Substitutions in a nanobody against kynurenine formamidase

Our target is kynurenine formamidase (BNA7) from Scheffersomyces stipitis.

Target sequence: MSEKIVFYGKEQLQRIRIFNYSESNDKTLIVLHGGGWRDPRNSYNDFEDMANYILEEKKATNINIIGIDYRLSPFIKHPVHLIDVLTAFRYILENYKTGQLSIVGHSVGATLLLEILNYVEIIQTGLEQLETSEPSIEELQTLFDFISKNLTFKTMYFLDGIYDVRALLEEYPSYDFFVKSAFVSTVAIEEASQLSWKQHNEAFKIAVDKYEILHSLEDELLSLNQPKLFAKYLQDRKIECSFRTGNWGEHEQVYRSQAVSEHVLQNM

Starting nanobody sequence: EVQLVESGGGLVQPGGSLRLSCAASGFTFDEYYMTWVRQAPGKGLEWVAIIIQDGEKTLYVDSVKGRFTISRDNAKKSLYLQMNSLRAEDTAVYYCARWGSIDELSMFDYRGQGTLVTVSS

Computed backbone of the complex, before any changes:
């Protein structure tokens, strides 16, 4: 596996790791870490074990693996994490032949995957709450135009995710410490949550062939409530999804599980 | 075992200066964002300043911006807070903390007794 780091922006965390790459590979797996929008110990390296399983143990030869880092709170606030992720995707798609894309998002990484599905309104509304002039309207529109024309996914894997932040805080009031560090206000939290769960009659902004929801039964931080809410949301929209559970370790162990890595590999 | 030991507090007149120090051990210091937090008598904890792993970015609460400077020395596993132009409202116990994570269920992971700063004429 490679230690290659490439920057998609000027700040240290606006970077990707190329675990491997060949333009002859017909698939690319993107890995997106969590950590509550704030934990610098979480990075694209959370997925080293998954990458090692796929590339070194199973010796897959047709798959690229690329990890995305993004800027963290409290130095930035929602929707800047999402803007970074989309900027990383633009960089990847401009500079690499990826073939068919799939993505794994863990915890808040899964939250970001959900937000990608309706990124335009989420970003526009979030930026209004921040009262910021960056990115400019023109820069943002250029990014949105690129993403709408070029980004599609074969499979999105949602791993031990957070999907409904309001429901999360109702179940676990003590988690407000990391949610509040990521959002400028309670209003911003509520609006981001509402926009992620839009009416069923609007198409998602990003085409996705397959939705895979994975949740460890041993996760000590998140009950099954979150993935059940998301599975029901997809079912209500008539979107087929897979929902799987297993004994895959605690919250920060699930992405290290060989069973999870095998499932991701088999379903790309 | 994680240890964070604060020092450098004391009694100072308004307008004065103090430099707080924190000695860290028992963990990989340069992997963490580090923070100073304070607790005024009868109040909750509030963060004062945060510094990223390599020290290149810092963030301050508005009330101390321009007066306080957070810094770190990763070789010495030490965190510092230079406090200038001190005011009575800066009176508090100051704690050195790691910027906490979800799996620790805490915004601030502080372990020491803190160091008392009293600003009084």
């Amino acid at each position: 596996m490679s230690e290659k780091i490439v920057f998609y922006g000027k700040e240290q965390l606006q970077r990707i790791r190329i675990f491997n790459y060949s333009e002859s590979n017909d698939k690319t797996l993107i890995v997106l870490h969590g950590g509550g929008w704030r934990d610098p110990r979480n990075s694209y390296n959370d997925f080293e074990d998954m990458a090692n399983y796929i590339l070194e143990e199973k010796k897959a030869t047709n798959i690229n693996i690329i990890g995305i880092d993004y800027r963290l709170s409290p130095f930035i606030k929602h929707p800047v994490h999402l803007i970074d992720v989309l900027t990383a995707f633009r960089y990847i798609l401009e500079n690499y032949k990826t073939g068919q894309l799939s993505i794994v998002g863990h915890s808040v990484g899964a939250t970001l995957l959900l937000e990608i599905l309706n990124y335009v309104e989420i970003i526009q509304t979030g930026l209004e709450q921040l009262e910021t002039s960056e990115p400019s309207i023109e820069e943002l529109q250029t990014l949105f135009d690129f993403i709408s024309k070029n980004l599609t996914f074969k499979t999105m894997y949602f791993l031990d995710g957070i999907y409904d932040v309001r429901a999360l805080l109702e179940e676990y009031p003590s988690y407000d410490f990391f949610v509040k560090s990521a959002f400028v206000s309670t209003v911003a939290i509520e609006e981001a949550s509402q926009l992620s769960w839009k009416q069923h009659n609007e198409a998602f902004k990003i085409a996705v062939d397959k939705y895979e929801i994975l949740h460890s039964l041993e996760d000590e931080l998140l009950s099954l409530n979150q993935p059940k809410l998301f599975a029901k949301y997809l079912q209500d929209r008539k979107i087929e999804c897979s929902f799987r559970t297993g004994n895959w370790g605690e919250h920060e162990q699930v992405y290290r599980s060989q069973a999870v890595s095998e499932h991701v590999l088999q379903n790309m | 075992e994680v240890q964070l030991v604060e020092s450098g507090g004391g009694l100072v007149q308004p307008g004065g200066s103090l430099r707080l120090s924190c000695a860290a051990s028992g963990f990989t210091f340069d992997e963490y964002y580090m923070t100073w937090v304070r607790q005024a008598p009868g109040k909750g904890l509030e963060w004062v300043a945060i510094i990223i792993q390599d020290g290149e970015k810092t963030l301050y609460v508005d009330s101390v911006k321009g007066r306080f400077t957070i810094s770190r020395d990763n070789a010495k596993k030490s965190l510092y807070l230079q406090m200038n132009s001190l005011r009575a409202e800066d009176t508090a116990v100051y704690y050195c903390a790691r910027w906490g994570s979800i799996d620790e269920l805490s915004m601030f992971d502080y372990r020491g007794q803190g160091t008392l700063v009293t600003v009084s004429s």

Every structure and binding effect we discuss is computed, and none comes from a measurement.

We begin with p.Trp99Asn and p.Ser106Val, both in the nanobody's CDR3 loop, numbering sequentially along each chain. The predicted change in binding is a large decrease. In the starting design, binder Trp99 lies against target Arg38 and Pro74 and hydrogen bonds to the Arg38 backbone, while binder Ser106 only grazes target Arg38 and Phe177. The variant cannot be placed reliably on the target, so we have no new contacts to inspect. Losing the broad tryptophan ring seems the likelier cause, though the trial does not separate the substitutions.

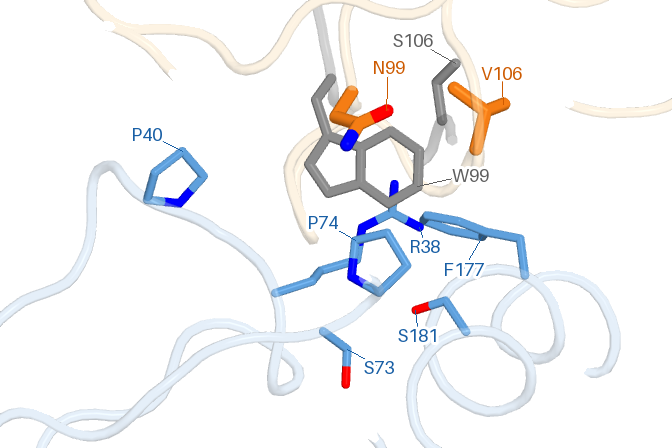
The p.Trp99Asn and p.Ser106Val sites near target Arg38, Pro74 and Phe177, with old side chains gray, new ones orange and target residues blue. Throughout, dashed lines are the polar contacts of just the one model drawn; a bond that most other predictions lack is treated as absent in the text.

Back on the starting design, we pair p.Tyr33Leu in CDR1 with p.Ser101Trp in CDR3. Here the substitutions sharply lower predicted binding. Binder Tyr33 rests on target Pro40 and Phe75, and binder Ser101 hydrogen bonds to target Asp39 and Arg41. No dependable arrangement emerges once they are replaced. Leucine lacks the flat aromatic face that suits those rings, and tryptophan may crowd a small polar site, so either could be responsible.

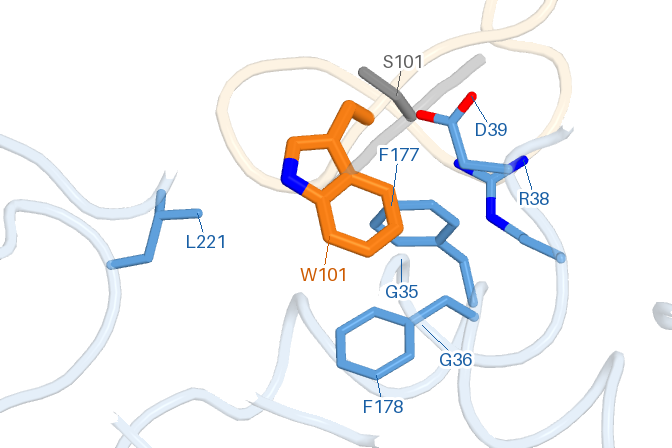
The p.Ser101Trp site, with target Arg38, Asp39, Phe177 and Phe178.

Next, p.Ser106Asp alone yields a binder expected to grip the target less firmly than the starting design. The serine makes only glancing contact with target Arg38 and Phe177, and the variant's placement is uncertain, so contacts do not explain the loss. Perhaps a carboxylate, which needs to stay hydrated, is awkward beside the phenylalanine ring.

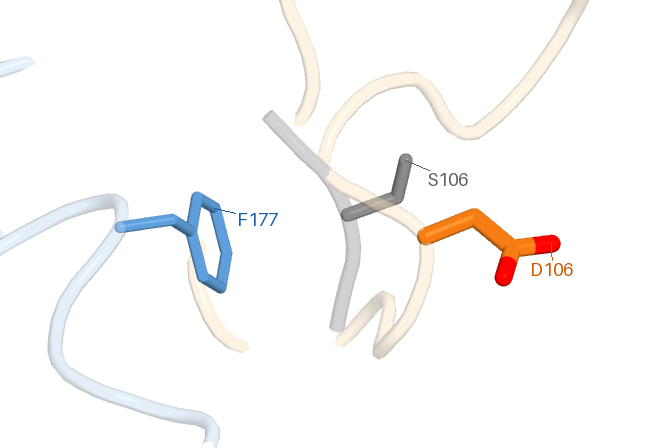
The p.Ser106Asp site beside target Phe177.

Now we combine p.Leu59Ser in CDR2 with p.Ser106Thr. The computed change in binding is an increase. Binder Leu59 leans on target Pro74 and Phe75, whereas the smaller serine keeps just the Phe75 contact in this model. Binder Thr106 brushes target Arg38 and Phe177 as lightly as serine does. These contacts offer no clear reason for the gain, and we cannot credit either substitution alone. Both go forward in the best design so far.

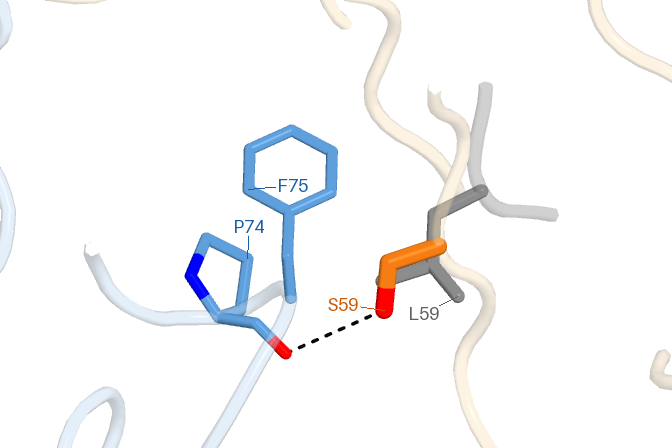
The p.Leu59Ser site, with target Pro74 and Phe75.

On that design we try p.Thr58Met in CDR2 with p.Ser101Glu. Here the pair greatly lowers modelled binding. Binder Thr58 scarcely reaches target Phe75, while binder Ser101 hydrogen bonds to target Asp39. The variant has no trustworthy fit, but we can infer a difficulty: glutamate would replace a hydrogen bond donor with a negative charge beside an aspartate. The methionine may also contribute.

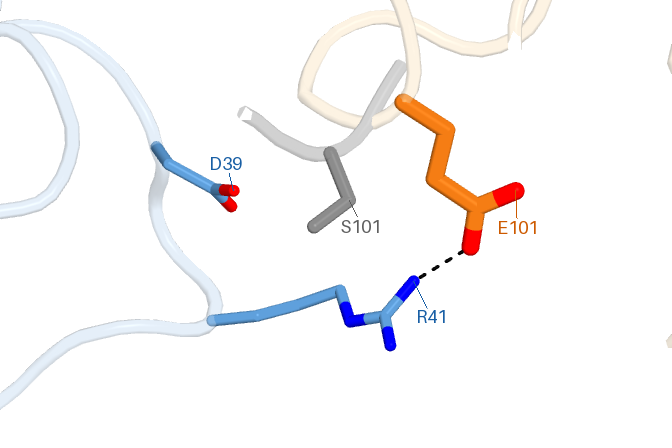
The p.Ser101Glu site, with target Asp39 and Arg41.

One position earlier in CDR3, p.Gly100Ser yields a binder predicted to hold the target far less firmly than the best design so far. Binder Gly100 hydrogen bonds through its backbone to target Arg38, and with serine there the complex is no longer modelled with confidence. Glycine fits tight spaces and allows backbone angles that other residues resist, so even a small side chain may disturb this part of the loop.

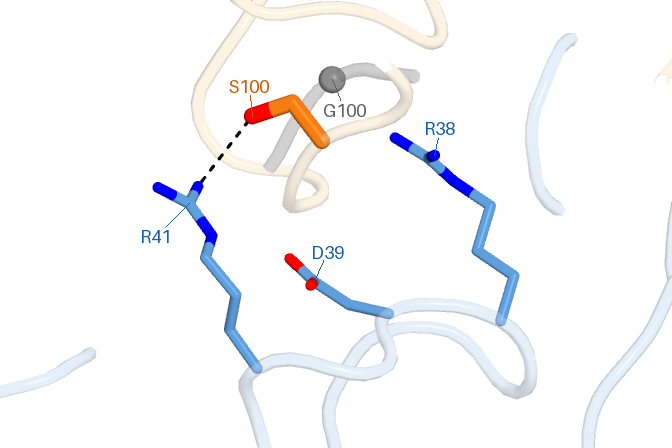
The p.Gly100Ser site, with target Arg38, Asp39 and Arg41.

Consider p.Lys57Phe in CDR2 together with p.Met107Tyr in CDR3. The predicted effect on binding is a steep drop. Binder Lys57 forms a salt bridge with target Glu11 and lies along target Phe75. Binder Met107 contacts target Phe177, and its backbone hydrogen bonds to target Arg38. We get no reliable view of the replacements. Phenylalanine cannot make the salt bridge, which is a plausible cost, but the tyrosine's share is unknown.

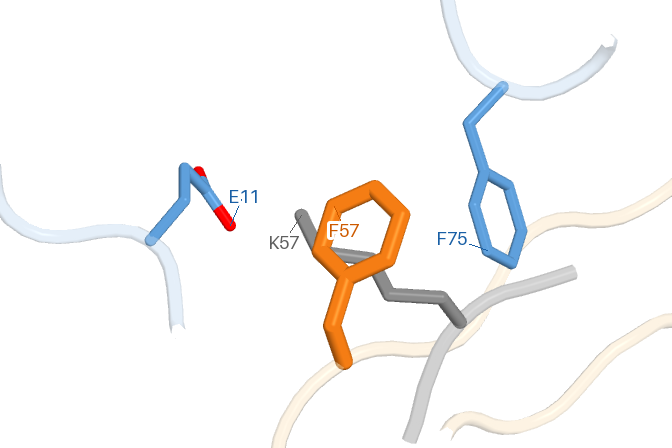
The p.Lys57Phe site, with target Glu11 and Phe75.

The next trial joins p.Tyr33Ile in CDR1 to p.Ile102Gln in CDR3. Here the substitutions lower expected binding by a wide margin. Binder Ile102 nestles against target Gly35, Gly36 and Phe178, with a backbone hydrogen bond to target Asp39. How the variant would sit is unclear. Glutamine brings a polar amide to a largely nonpolar contact, and binder position 33 again loses the ring that meets target Pro40 and Phe75, so both may hurt.

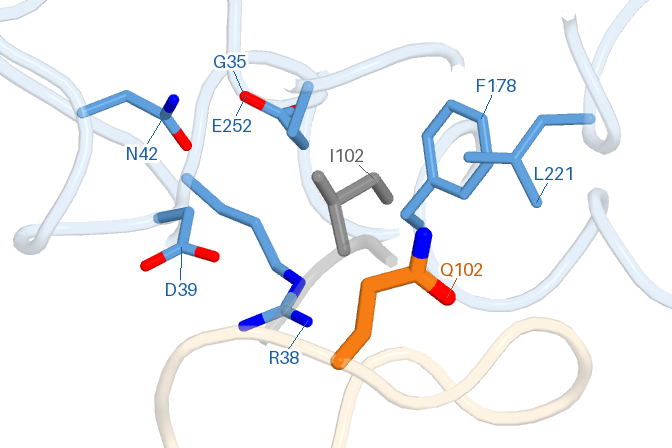
The p.Ile102Gln site, with target Gly35, Arg38, Asp39 and Phe178.

Together, p.Ile50Val in CDR2 and p.Met107Trp in CDR3 yield a binder predicted to grip far more firmly than the best design so far. Binder Val50 keeps the isoleucine's contacts with target Pro74 and Phe75. Binder Trp107 likewise retains the backbone hydrogen bond to target Arg38 and the contact with target Phe177, where a broad aromatic ring may fit better than flexible methionine. That is an inference, since neither substitution is tested alone.

The surrounding contacts shift too. Binder Trp99 now reaches target Pro40, and binder Ile102 reaches target Arg38, while binder Leu105 loses target Leu221. Binder Asp103 leaves target Glu252 and sits near the negative charge of target Glu220. We carry both substitutions forward.

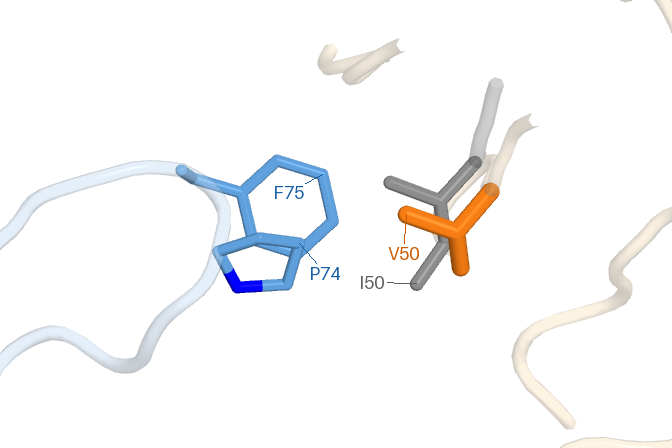
The p.Ile50Val site, with target Pro74 and Phe75.

For p.Asp103Asn in CDR3, the computed change in binding is essentially none. The neutral amide removes the like-charge pairing with target Glu220, but it gives up the aspartate's packing against target Leu221 and only skims Glu220, Leu221 and Glu252. Elsewhere, binder Tyr32 gains a hydrogen bond to target Arg41, and binder Arg98 is no longer close to that positive residue. The gains and losses may cancel, and the best design so far stays unchanged.

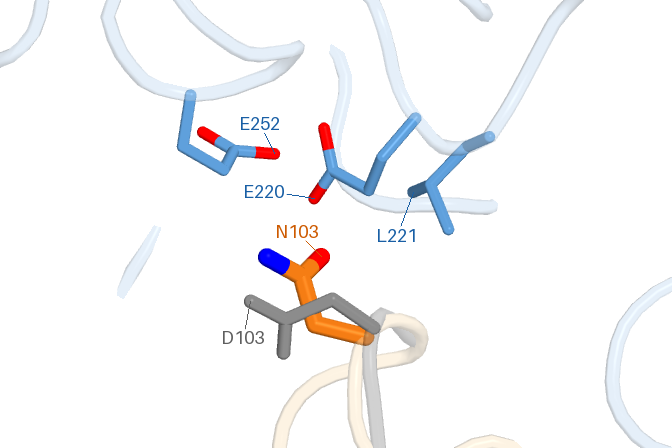
The p.Asp103Asn site, with target Glu220, Leu221 and Glu252.

Next door, p.Ile102Arg yields a binder with a much weaker predicted grip. In the best design so far, Ile102 is tucked among target Gly36, Arg38, Phe177, Phe178 and Leu221. The arginine abandons all of them and merely grazes target Arg41. Binder Ser101 and Leu105 pick up contacts, but binder Gly100 loses its hydrogen bond to target Arg38. A long, positive side chain probably cannot settle into a greasy pocket that already has an arginine beside it.

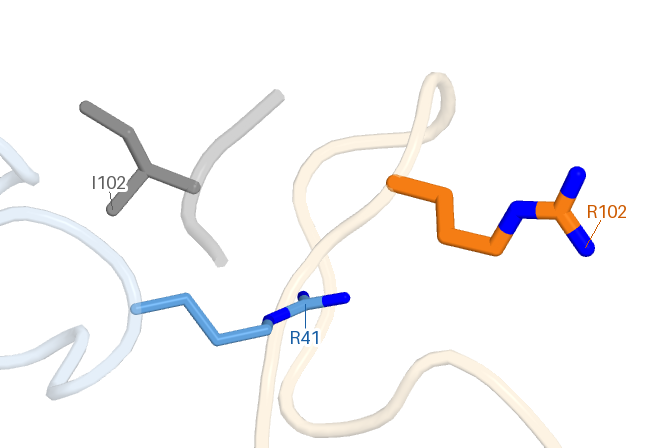
The p.Ile102Arg site near target Arg41, with the old binder laid onto the new pose.

Returning to binder position 103, we try p.Asp103Lys. The predicted change in binding is an increase. Lysine keeps the packing against target Leu221 and removes the negative charge near target Glu220, although no salt bridge appears. Recall that asparagine also removes the charge but loosens the packing, which suggests that the benefit comes from relieving repulsion while staying against the leucine. Lys103 joins the best design so far.

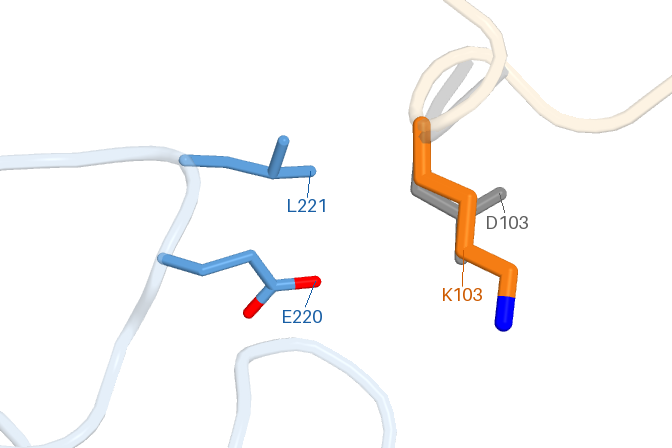
The p.Asp103Lys site, with target Glu220 and Leu221.

From there we make p.Gly100Trp and p.Lys103Tyr. Here the pair lowers computed binding severely. Binder Trp100 presses against target Asp39 and Arg41, but the glycine's backbone hydrogen bond to target Arg38 is gone. Binder Tyr103 keeps the contact with target Leu221 and hydrogen bonds to target Glu220. Further away, binder Tyr32 loses target Arg41, and binder Ser59 loses a hydrogen bond that it makes by this stage to the target's Pro74 backbone. Since serine alone at position 100 is also costly, losing glycine is the likelier cause. We keep neither substitution.

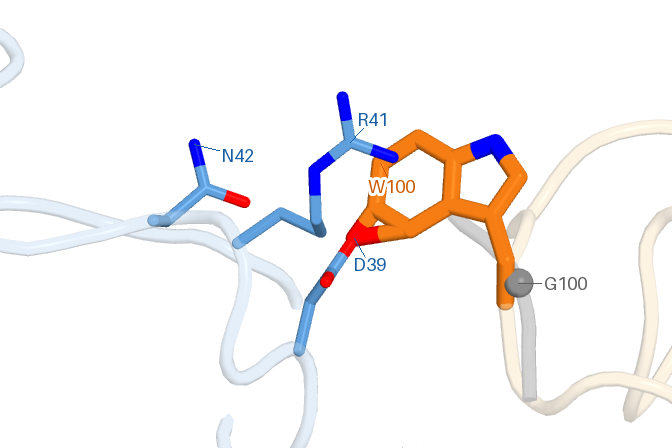
The p.Gly100Trp site, with target Asp39, Arg41 and Asn42.

Combining p.Lys57Val in CDR2 with p.Leu105Tyr in CDR3 yields a binder expected to hold less firmly than the best design so far. Binder Val57 still touches target Phe75 but loses the salt bridge to target Glu11. Binder Tyr105 keeps the leucine's contact with target Tyr175 and adds target Leu221. The lost charge pair may outweigh the added packing, though neither trial at position 57 isolates the lysine.

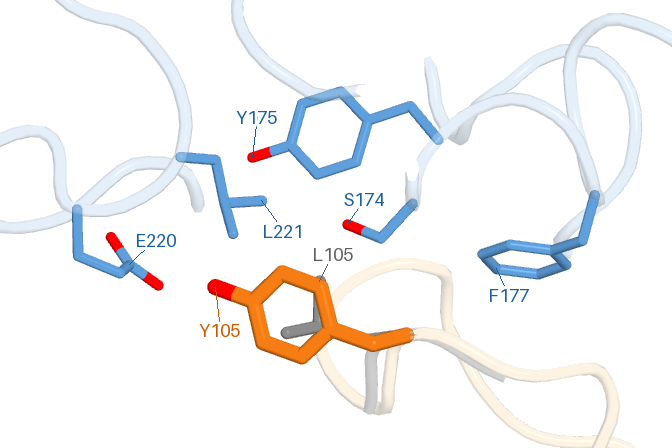
The p.Leu105Tyr site, with target Tyr175, Phe177 and Leu221.

The best design overall therefore carries p.Ile50Val, p.Leu59Ser, p.Asp103Lys, p.Ser106Thr and p.Met107Trp. Its interface is modelled with confidence, and its predicted binding is far better than that of the starting nanobody.

Final sequence: EVQLVESGGGLVQPGGSLRLSCAASGFTFDEYYMTWVRQAPGKGLEWVAVIIQDGEKTSYVDSVKGRFTISRDNAKKSLYLQMNSLRAEDTAVYYCARWGSIKELTWFDYRGQGTLVTVSS

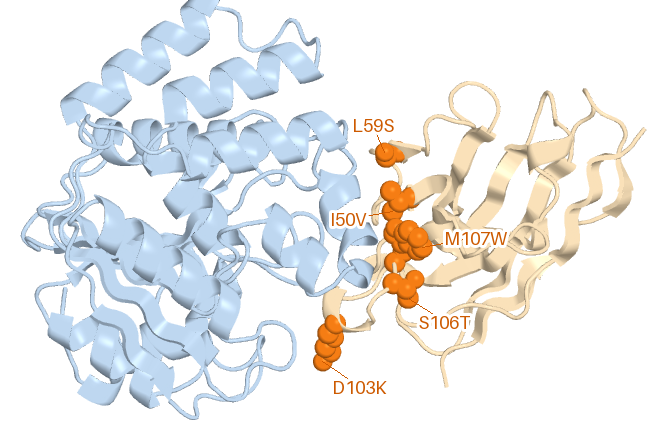
The whole final complex, with the target pale blue, the binder pale orange and side chains that differ from the start as orange spheres.

So what does this target want? The predictions favor a CDR3 fitted closely around target Arg38, with the clearest evidence for glycine at binder position 100 and a nonpolar isoleucine at 102, reaching target Phe177 and Phe178. At binder position 103 they favor lysine, which lies against target Leu221 without repelling target Glu220.

With less certainty, because the substitutions come in pairs, they favor binder Trp99 against target Arg38 and Pro74, binder Trp107 against target Phe177, and small, neutral hydroxyl side chains at binder positions 101 and 106. Around target Phe75, the preferred binder offers Tyr33, compact Val50 and Ser59, and Lys57 paired with target Glu11. In the binder, the predictions argue against adding a side chain at 100, putting a charged or polar group at 102, placing acids at 101, 103 or 106, and giving up the aromatic rings at 33 and 99 or the positive charge at 57.